# Editing a minibinder against a Neisseriaceae lipoprotein

The target is a Neisseriaceae protein containing an ABC-type transport auxiliary lipoprotein component domain.

Target sequence: MKKYLWLAALGILSACASSADNNTHYHQLPDSAFHAPTQRNNEVAIQIVLAEPLKNENLLYQTDDYHLNFAQKNLWAAPLSDALAANLANKLNAFSGSHTYVPQPLADSNASILKVYFDRFQGTYRGETQISGYAQSANGARRPFVIATPQRGDGYTAMLDSLNAGLSEVAQIIAR

The site includes strand residues Tyr61, Thr63 and Asn74, loop stretches around Lys73, Arg126 and Asp154, and helical Tyr156 and Met159. The binder, a 67-residue helical miniprotein, meets it mainly through its first helix.

Starting design: DAERRARFVLSKALEDLDNPEALRRLMDDPDGDYDEAELAQFPGWVQEALRRYFRAVRERARRRRRR

Predicted structure:
Amino acid sequence: MKKYLWLAALGILSACASSADNNTHYHQLPDSAFHAPTQRNNEVAIQIVLAEPLKNENLLYQTDDYHLNFAQKNLWAAPLSDALAANLANKLNAFSGSHTYVPQPLADSNASILKVYFDRFQGTYRGETQISGYAQSANGARRPFVIATPQRGDGYTAMLDSLNAGLSEVAQIIAR
Amino acid sequence: DAERRARFVLSKALEDLDNPEALRRLMDDPDGDYDEAELAQFPGWVQEALRRYFRAVRERARRRRRR
């Protein structure tokens, strides 16, 4: 009994390792490595909140008016919330002189909170990507965003470029 | 415009299927000819995108013949 359990465990581990998917692509969101500013003044911690479809590791795209596809072979390389926090921090720090934006886990514990909620972060069949949600500052003011950005080219790489361009518009809305 | 939209969906399918070569061969057919057995191997959303794509390809080919 112990001999067969050992052989079964080895077989399962070997099968899992040998069944690794050679066609699976892990995508980095552009501009998602946080660039910590040299001076960190008046820190604002970015908290990302995701709607349920965005919590999965799959890249998302709308295939028609009624259906959302979860890409089975195209996954986020890191949790999307972490990638979004870093991306928006980098973009906001390029605009801001009075505040330093930092992903929440890296921020001063006394930093004020900028909450950014996303309910769409996806490709579409219409030749564009869609980003929507709202940003909420520490004083409770809410600024909604609904952004459609042209996709210049086919496939997931062009989709990521379009999403990144759309995030620049989100950052501009937040910075206003 | 219908052809471009179907191509956007199919371009993601090409990067997401286990064996994209069968899909690529169908998309390369200049006359848009297929049979249902060839479509049945794909997920339903891919089959629908292919039908929209072939409809547009056949329409374009028909217009060329009238010249």
């Amino acid at each position: 009994m112990k001999k067969y359990l050992w052989l079964a465990a080895l077989g399962i581990l070997s099968a899992c390792a040998s069944s690794a998917d050679n066609n699976t692509h892990y995508h980095q969101l552009p501009d998602s490595a946080f660039h910590a500013p040299t001076q960190r003044n008046n820190e604002v911690a970015i908290q990302i909140v995701l709607a349920e479809p965005l919590k999965n590791e799959n890249l998302l795209y709308q295939t028609d008016d009624y259906h959302l596809n979860f890409a089975q072979k195209n996954l986020w390389a890191a949790p999307l919330s972490d990638a979004l926090a870093a991306n928006l921090a980098n973009k906001l720090n390029a605009f801001s002189g009075s505040h330093t934006y930092v992903p929440q886990p890296l921020a001063d514990s006394n930093a004020s909170i900028l909450k950014v909620y996303f309910d769409r972060f996806q490709g579409t069949y219409r030749g564009e990507t869609q980003i929507s949600g709202y940003a909420q500052s520490a004083n409770g003011a809410r600024r909604p965003f609904v952004i459609a950005t042209p996709q210049r080219g086919d496939g997931y790489t062009a989709m990521l470029d379009s999403l990144n361009a759309g995030l620049s518009e989100v950052a501009q809305i937040i910075a206003r | 415009d219908a052809e471009r939209r179907a191509r956007f969906v199919l371009s993601k399918a090409l990067e997401d299927l286990d064996n994209p070569e069968a899909l690529r061969r169908l998309m390369d057919d200049p006359d848009g000819d297929y049979d249902e057995a060839e479509l049945a191997q794909f997920p339903g959303w891919v089959q629908e995108a292919l039908r929209r794509y072939f409809r547009a390809v056949r329409e374009r080919a028909r217009r060329r013949r009238r010249r």

All structures and binding changes here are computed, not measured, and reflect how a predictive model rates each variant's interface. Each trial edits the working design, the best so far, and is compared with it.

## Trial 1: Ser11 to Asp

Introduced into this binder, Ser11 to Asp is a neutral change for predicted binding. In the first helix, serine rests against target Asp154 and hydrogen-bonds to the Gly155 backbone. Aspartate keeps the packing but loses the bond and brings like charges together, so the position seems tolerant. Ser11 stays.

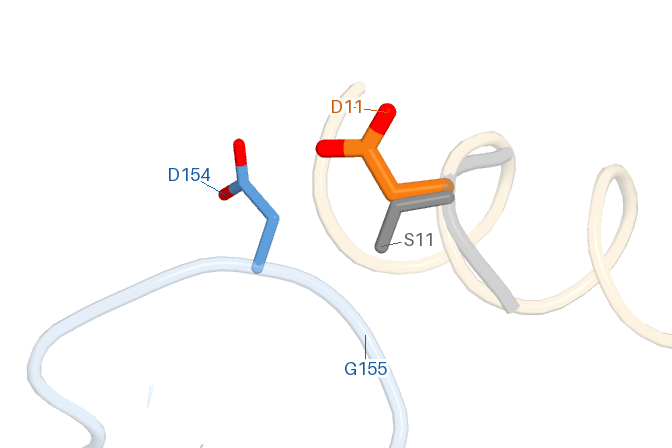
Ser11 to Asp beside target Asp154 and Gly155, with the old side chain gray, the new one orange and target residues blue. Dashes in these pictures mark polar contacts in a single prediction; the text goes by what most predictions agree on, which may be fewer bonds.

## Trial 2: Ser11 to Asp and Asp16 to Leu

After Ser11 to Asp and Asp16 to Leu, predicted affinity is far lower, and the binder cannot be placed reliably. Asp16, in the first helix, hydrogen-bonds to target Asn74 and the backbone of Gln72 and Lys73, which leucine's side chain cannot do. Since the edit at 11 is harmless alone, suspicion falls on leucine. Both edits are dropped.

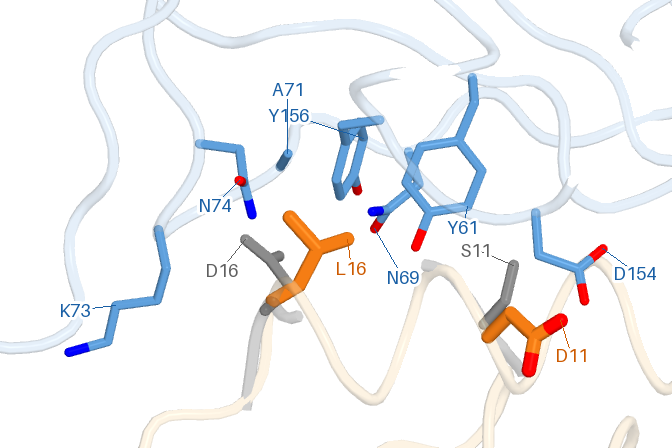
Asp16 to Leu and Ser11 to Asp, laid onto the earlier design's pose, near target Lys73, Asn74 and Asp154.

## Trial 3: Asp18 to Glu

Against the target, the Asp18 to Glu variant is predicted to perform on par with the working design. This loop residue keeps its salt bridge to target Lys73, adds packing there and no longer sits near target Asp21, while binder Lys12 loses touch with Met159. Either acid appears to serve, and Asp18 stays.

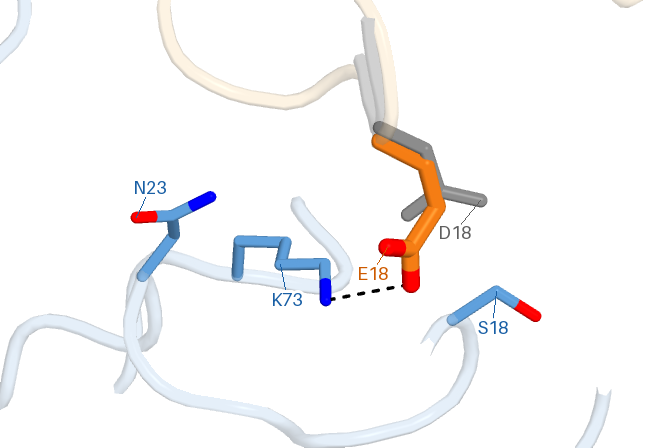
Asp18 to Glu with target Ser18, Asn23 and Lys73.

## Trial 4: Arg5 to Glu

Modelling Arg5 to Glu suggests better binding. Arginine, early in the first helix, places a positive charge near target Arg126. Glutamate forms a salt bridge with it and packs against both it and Tyr125, probably turning repulsion into attraction. Glu5 joins the working design.

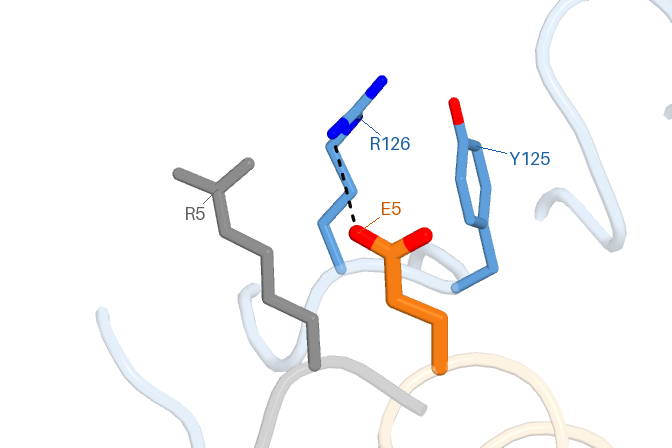
Arg5 to Glu beside target Tyr125 and Arg126.

## Trial 5: Glu5 to Val

In terms of predicted binding, Glu5 to Val is a step backward. Valine still lies against target Tyr125 but loses all contact with Arg126. Hydrophobic packing alone seems a poor substitute for the charge pair, and Glu5 stays.

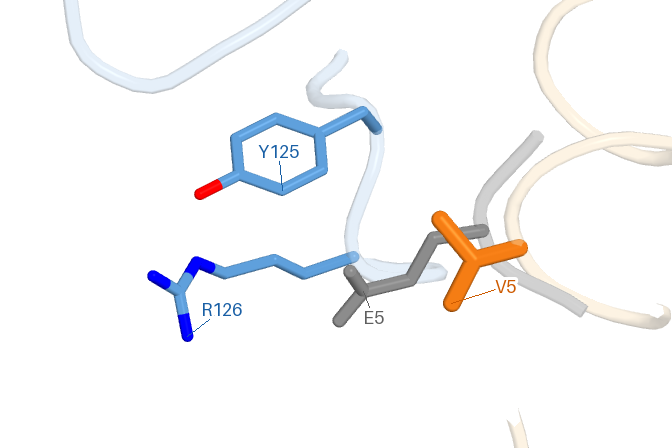
Glu5 to Val beside target Tyr125 and Arg126.

## Trial 6: Glu5 to Ala

Glu5 to Ala is a setback for predicted binding. Alanine also touches target Tyr125 without engaging Arg126, and some contacts shift further along the interface. With a small and a branched side chain both falling short, the missing charge is the likelier cause. The edit is dropped.

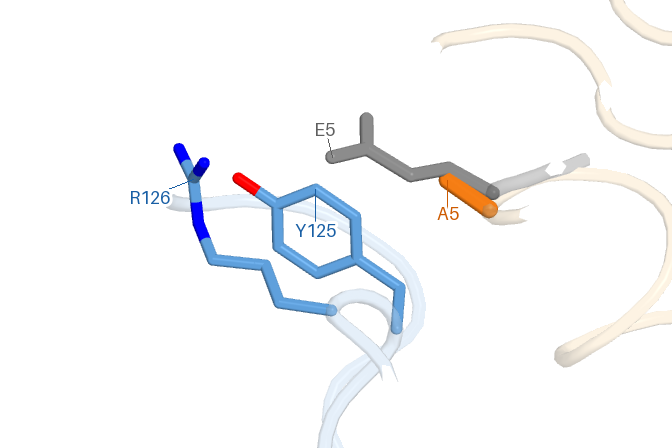
Glu5 to Ala beside target Tyr125 and Arg126.

## Trial 7: Glu5 to Lys

After Glu5 to Lys, the computed affinity is lower. Lysine only grazes target Tyr125 and cannot form a salt bridge with Arg126, while binder Asp16 loses packing on Gln72 and Lys73. Length evidently does not replace a negative charge, and Glu5 remains.

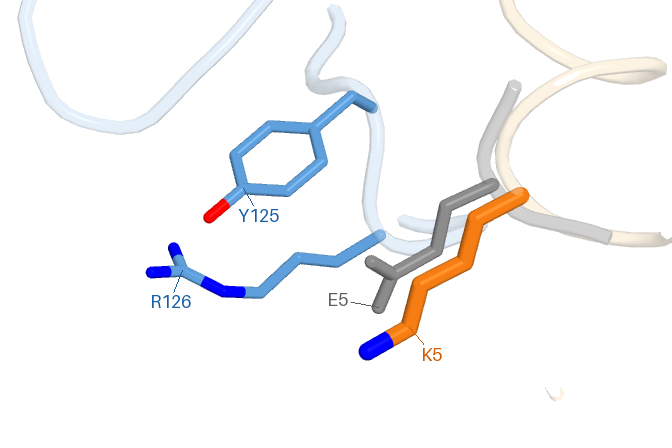
Glu5 to Lys beside target Tyr125 and Arg126.

## Trial 8: Arg52 to Tyr

The Arg52 to Tyr variant is expected to bind less well than the working design. From the fourth helix, arginine hydrogen-bonds to the backbone of target Thr63 and forms a salt bridge with Asp64. Tyrosine makes no lasting contact, suggesting that a flexible, positive side chain suits this acidic edge better. Arg52 stays.

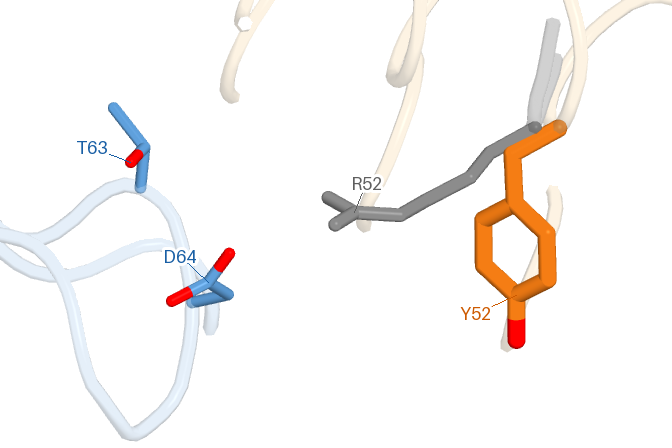
Arg52 to Tyr near target Thr63 and Asp64.

## Trial 9: Glu15 to Tyr

Modelling Glu15 to Tyr suggests poorer binding. Both residues, in the first helix, pack on target Tyr156 and bond to Asn74 through their own backbone. Tyrosine, however, loses glutamate's hydrogen bond to the Tyr156 backbone and its contact with Gly155, and binder Asp16 loses some packing. The ring may fit this polar spot badly, and Glu15 stays.

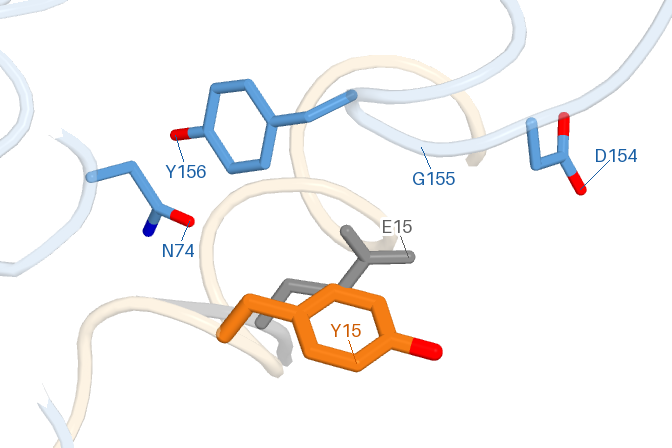
Glu15 to Tyr among target Asn74, Asp154, Gly155 and Tyr156.

## Trial 10: Asp16 to Ser

For predicted binding, Asp16 to Ser is a long step backward, leaving no dependable placement for the binder. Aspartate nestles against target Ala71 to Lys73 and hydrogen-bonds to the backbone from Gln72 to Asn74. Serine is polar but shorter and uncharged, and probably cannot reproduce that network. Asp16 stays.

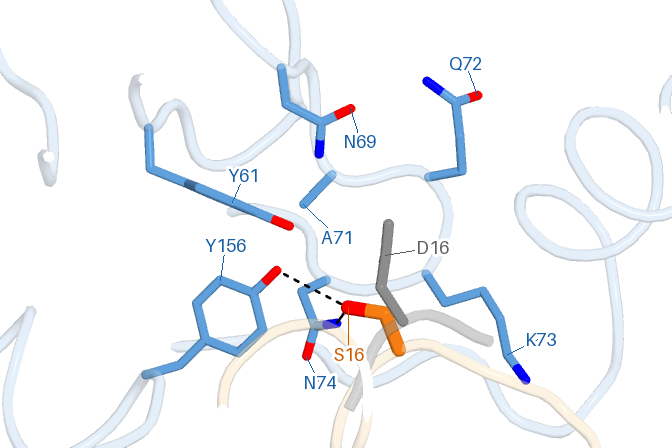
Asp16 to Ser near target Ala71, Gln72, Lys73 and Asn74.

## Trial 11: Lys12 to Trp

Introduced into this binder, Lys12 to Trp improves predicted binding. Lysine, midway along the first helix, lies against target Tyr61, Tyr156 and Met159. Tryptophan keeps these partners, reaches Gly123, Thr124 and Gly155, and bonds to Tyr156 through its backbone. Its broad ring plausibly fills this largely hydrophobic pocket better. Trp12 is carried forward.

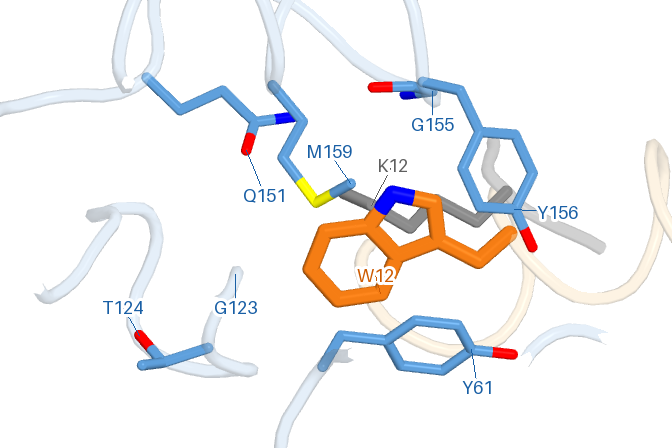
Lys12 to Trp among target Tyr61, Gly123, Thr124, Gly155, Tyr156 and Met159.

## Trial 12: Pro20 to Gly

After Pro20 to Gly, predicted affinity is higher. Neither residue, in the second helix, makes sustained contact with the target, although binder Ser11 regains a hydrogen bond to the Gly155 backbone. Added flexibility might help the first helix settle, but the contacts do not establish a cause. Gly20 is kept.

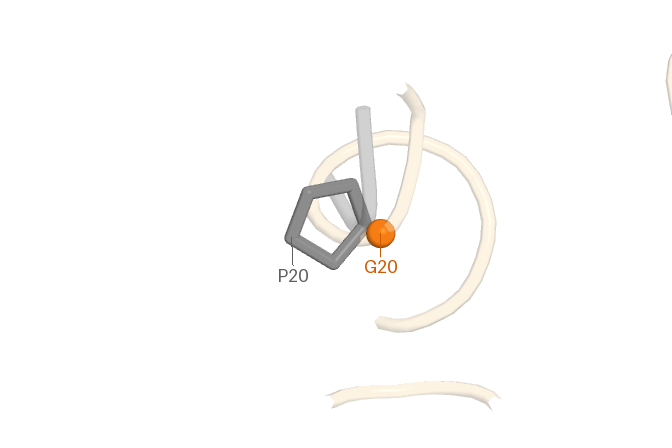
Pro20 to Gly, with no target residue close enough to draw.

## Trial 13: Asp16 to Ser

With Trp12 and Gly20 present, the Asp16 to Ser variant is again predicted to perform far worse than the working design. Serine bonds to target Tyr156 in place of the whole Ala71 to Asn74 network, and binder Trp12 and Glu15 lose hydrogen bonds too. Aspartate appears to hold its neighbours in position, and it stays.

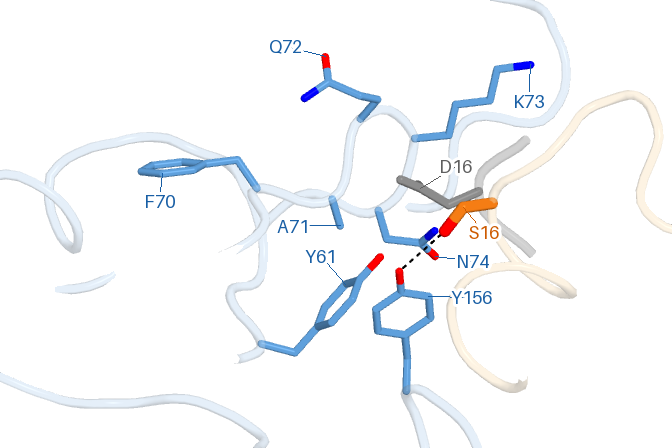
Asp16 to Ser with target Ala71 to Asn74 and Tyr156.

## Trial 14: Leu17 to Gly and Arg52 to Asn

Modelling Leu17 to Gly with Arg52 to Asn suggests much poorer binding. Loop residue Leu17 only brushes target Lys73, and Arg52 now just skims Thr63 and Asp64. Both replacements lose contact, and binder Trp12 loses a bond to the Gly155 backbone. These small losses hardly explain the drop, and neither edit can be singled out. Both are discarded.

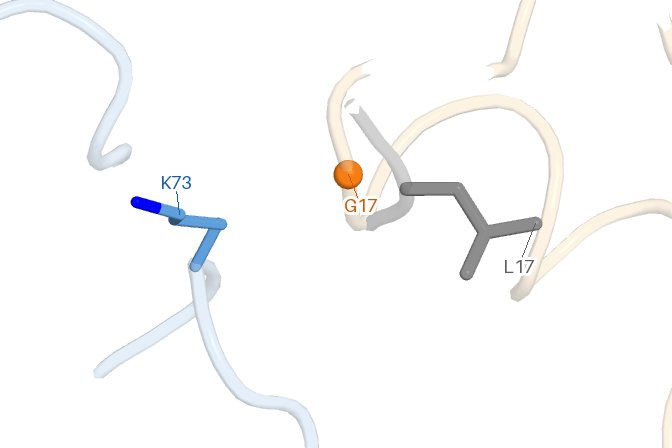
Leu17 to Gly near target Lys73.

## Trial 15: Phe8 to Asn

In terms of predicted binding, Phe8 to Asn is neither a gain nor a loss. From the first helix, phenylalanine covers target Tyr125, Gly127 and Gln151. Asparagine touches only Tyr125 but hydrogen-bonds to its backbone, while binder Arg7 loses its salt bridge to Asp154. The new bond may offset these losses. Phe8 stays.

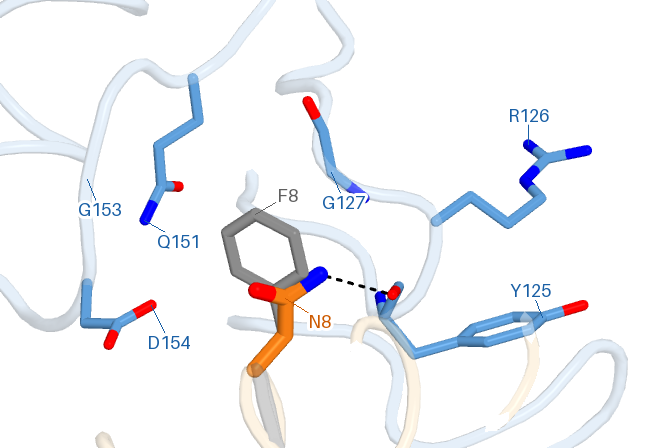
Phe8 to Asn near target Tyr125, Gly127, Gln151 and Asp154.

## Trial 16: Val9 to Leu and Asp16 to Pro

Together, Val9 to Leu and Asp16 to Pro are a severe setback for predicted binding, and no convincing bound arrangement emerges. Val9, in the first helix, packs on target Thr63 and Tyr125. Proline removes the carboxylate at 16 and may distort the helix. Earlier trials make it the likelier cause, though leucine is never tested alone. Neither is kept.

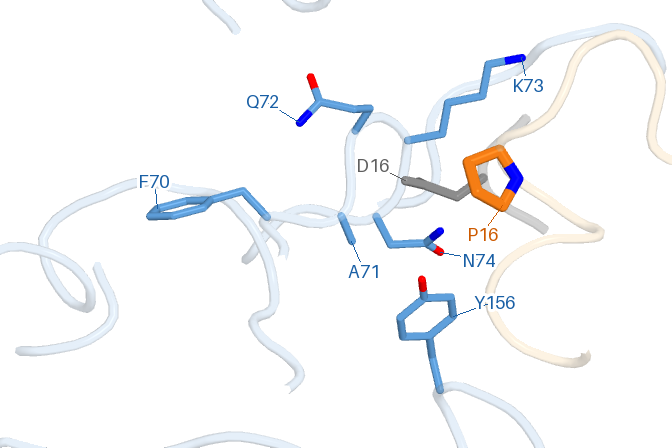
Asp16 to Pro near target Phe70 to Asn74 and Tyr156.

## Trial 17: Ser11 to Ala and Trp45 to Ser

After Ser11 to Ala and Trp45 to Ser, the computed affinity is higher. Alanine keeps the packing on target Asp154 without the bond to Gly155. In the fourth helix, serine keeps tryptophan's contact with Thr63 but gives up Tyr61 and Asn69. Alanine may stabilise its helix, or serine may relieve crowding, but the contacts do not explain the gain and neither edit is isolated. Both are carried forward.

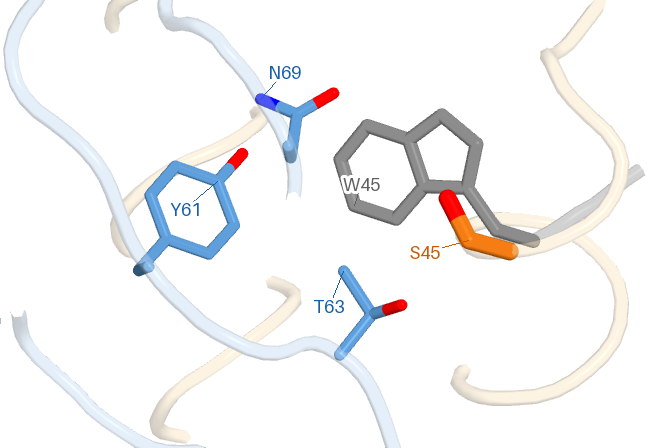
Trp45 to Ser near target Tyr61, Thr63 and Asn69.

## The resulting design

The best design overall carries Glu5, Ala11, Trp12, Gly20 and Ser45. It is predicted to bind far better than the start, with a confidently modelled interface.

Final design: DAEREARFVLAWALEDLDNGEALRRLMDDPDGDYDEAELAQFPGSVQEALRRYFRAVRERARRRRRR

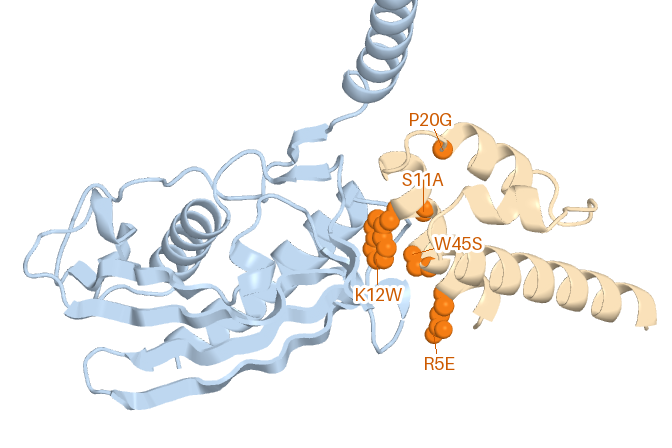
The final complex, target pale blue and binder pale orange, with side chains that differ from the start as orange spheres.

## What this target wants

The predictions favor a helix anchored by Asp16, whose carboxylate suits the target backbone from Gln72 to Asn74. They favor a large aromatic at binder position 12, against target Tyr61, Tyr156 and Met159, and an acid at 5, facing Arg126. In support, binder Val9 packs on Thr63 and Tyr125, Arg7 pairs with Asp154, and an acid at 18 pairs with Lys73.

Binder positions 8 and 11 tolerate some variety. Glycine is favored over proline at 20, and a small residue at 45 is acceptable, at least alongside Ala11. The predictions argue against positive or nonpolar residues at 5, tyrosine at 15 or 52, and changing Leu17 to Gly together with Arg52 to Asn. Above all, they favor leaving Asp16 alone, since every variant lacking it is computed to bind far worse.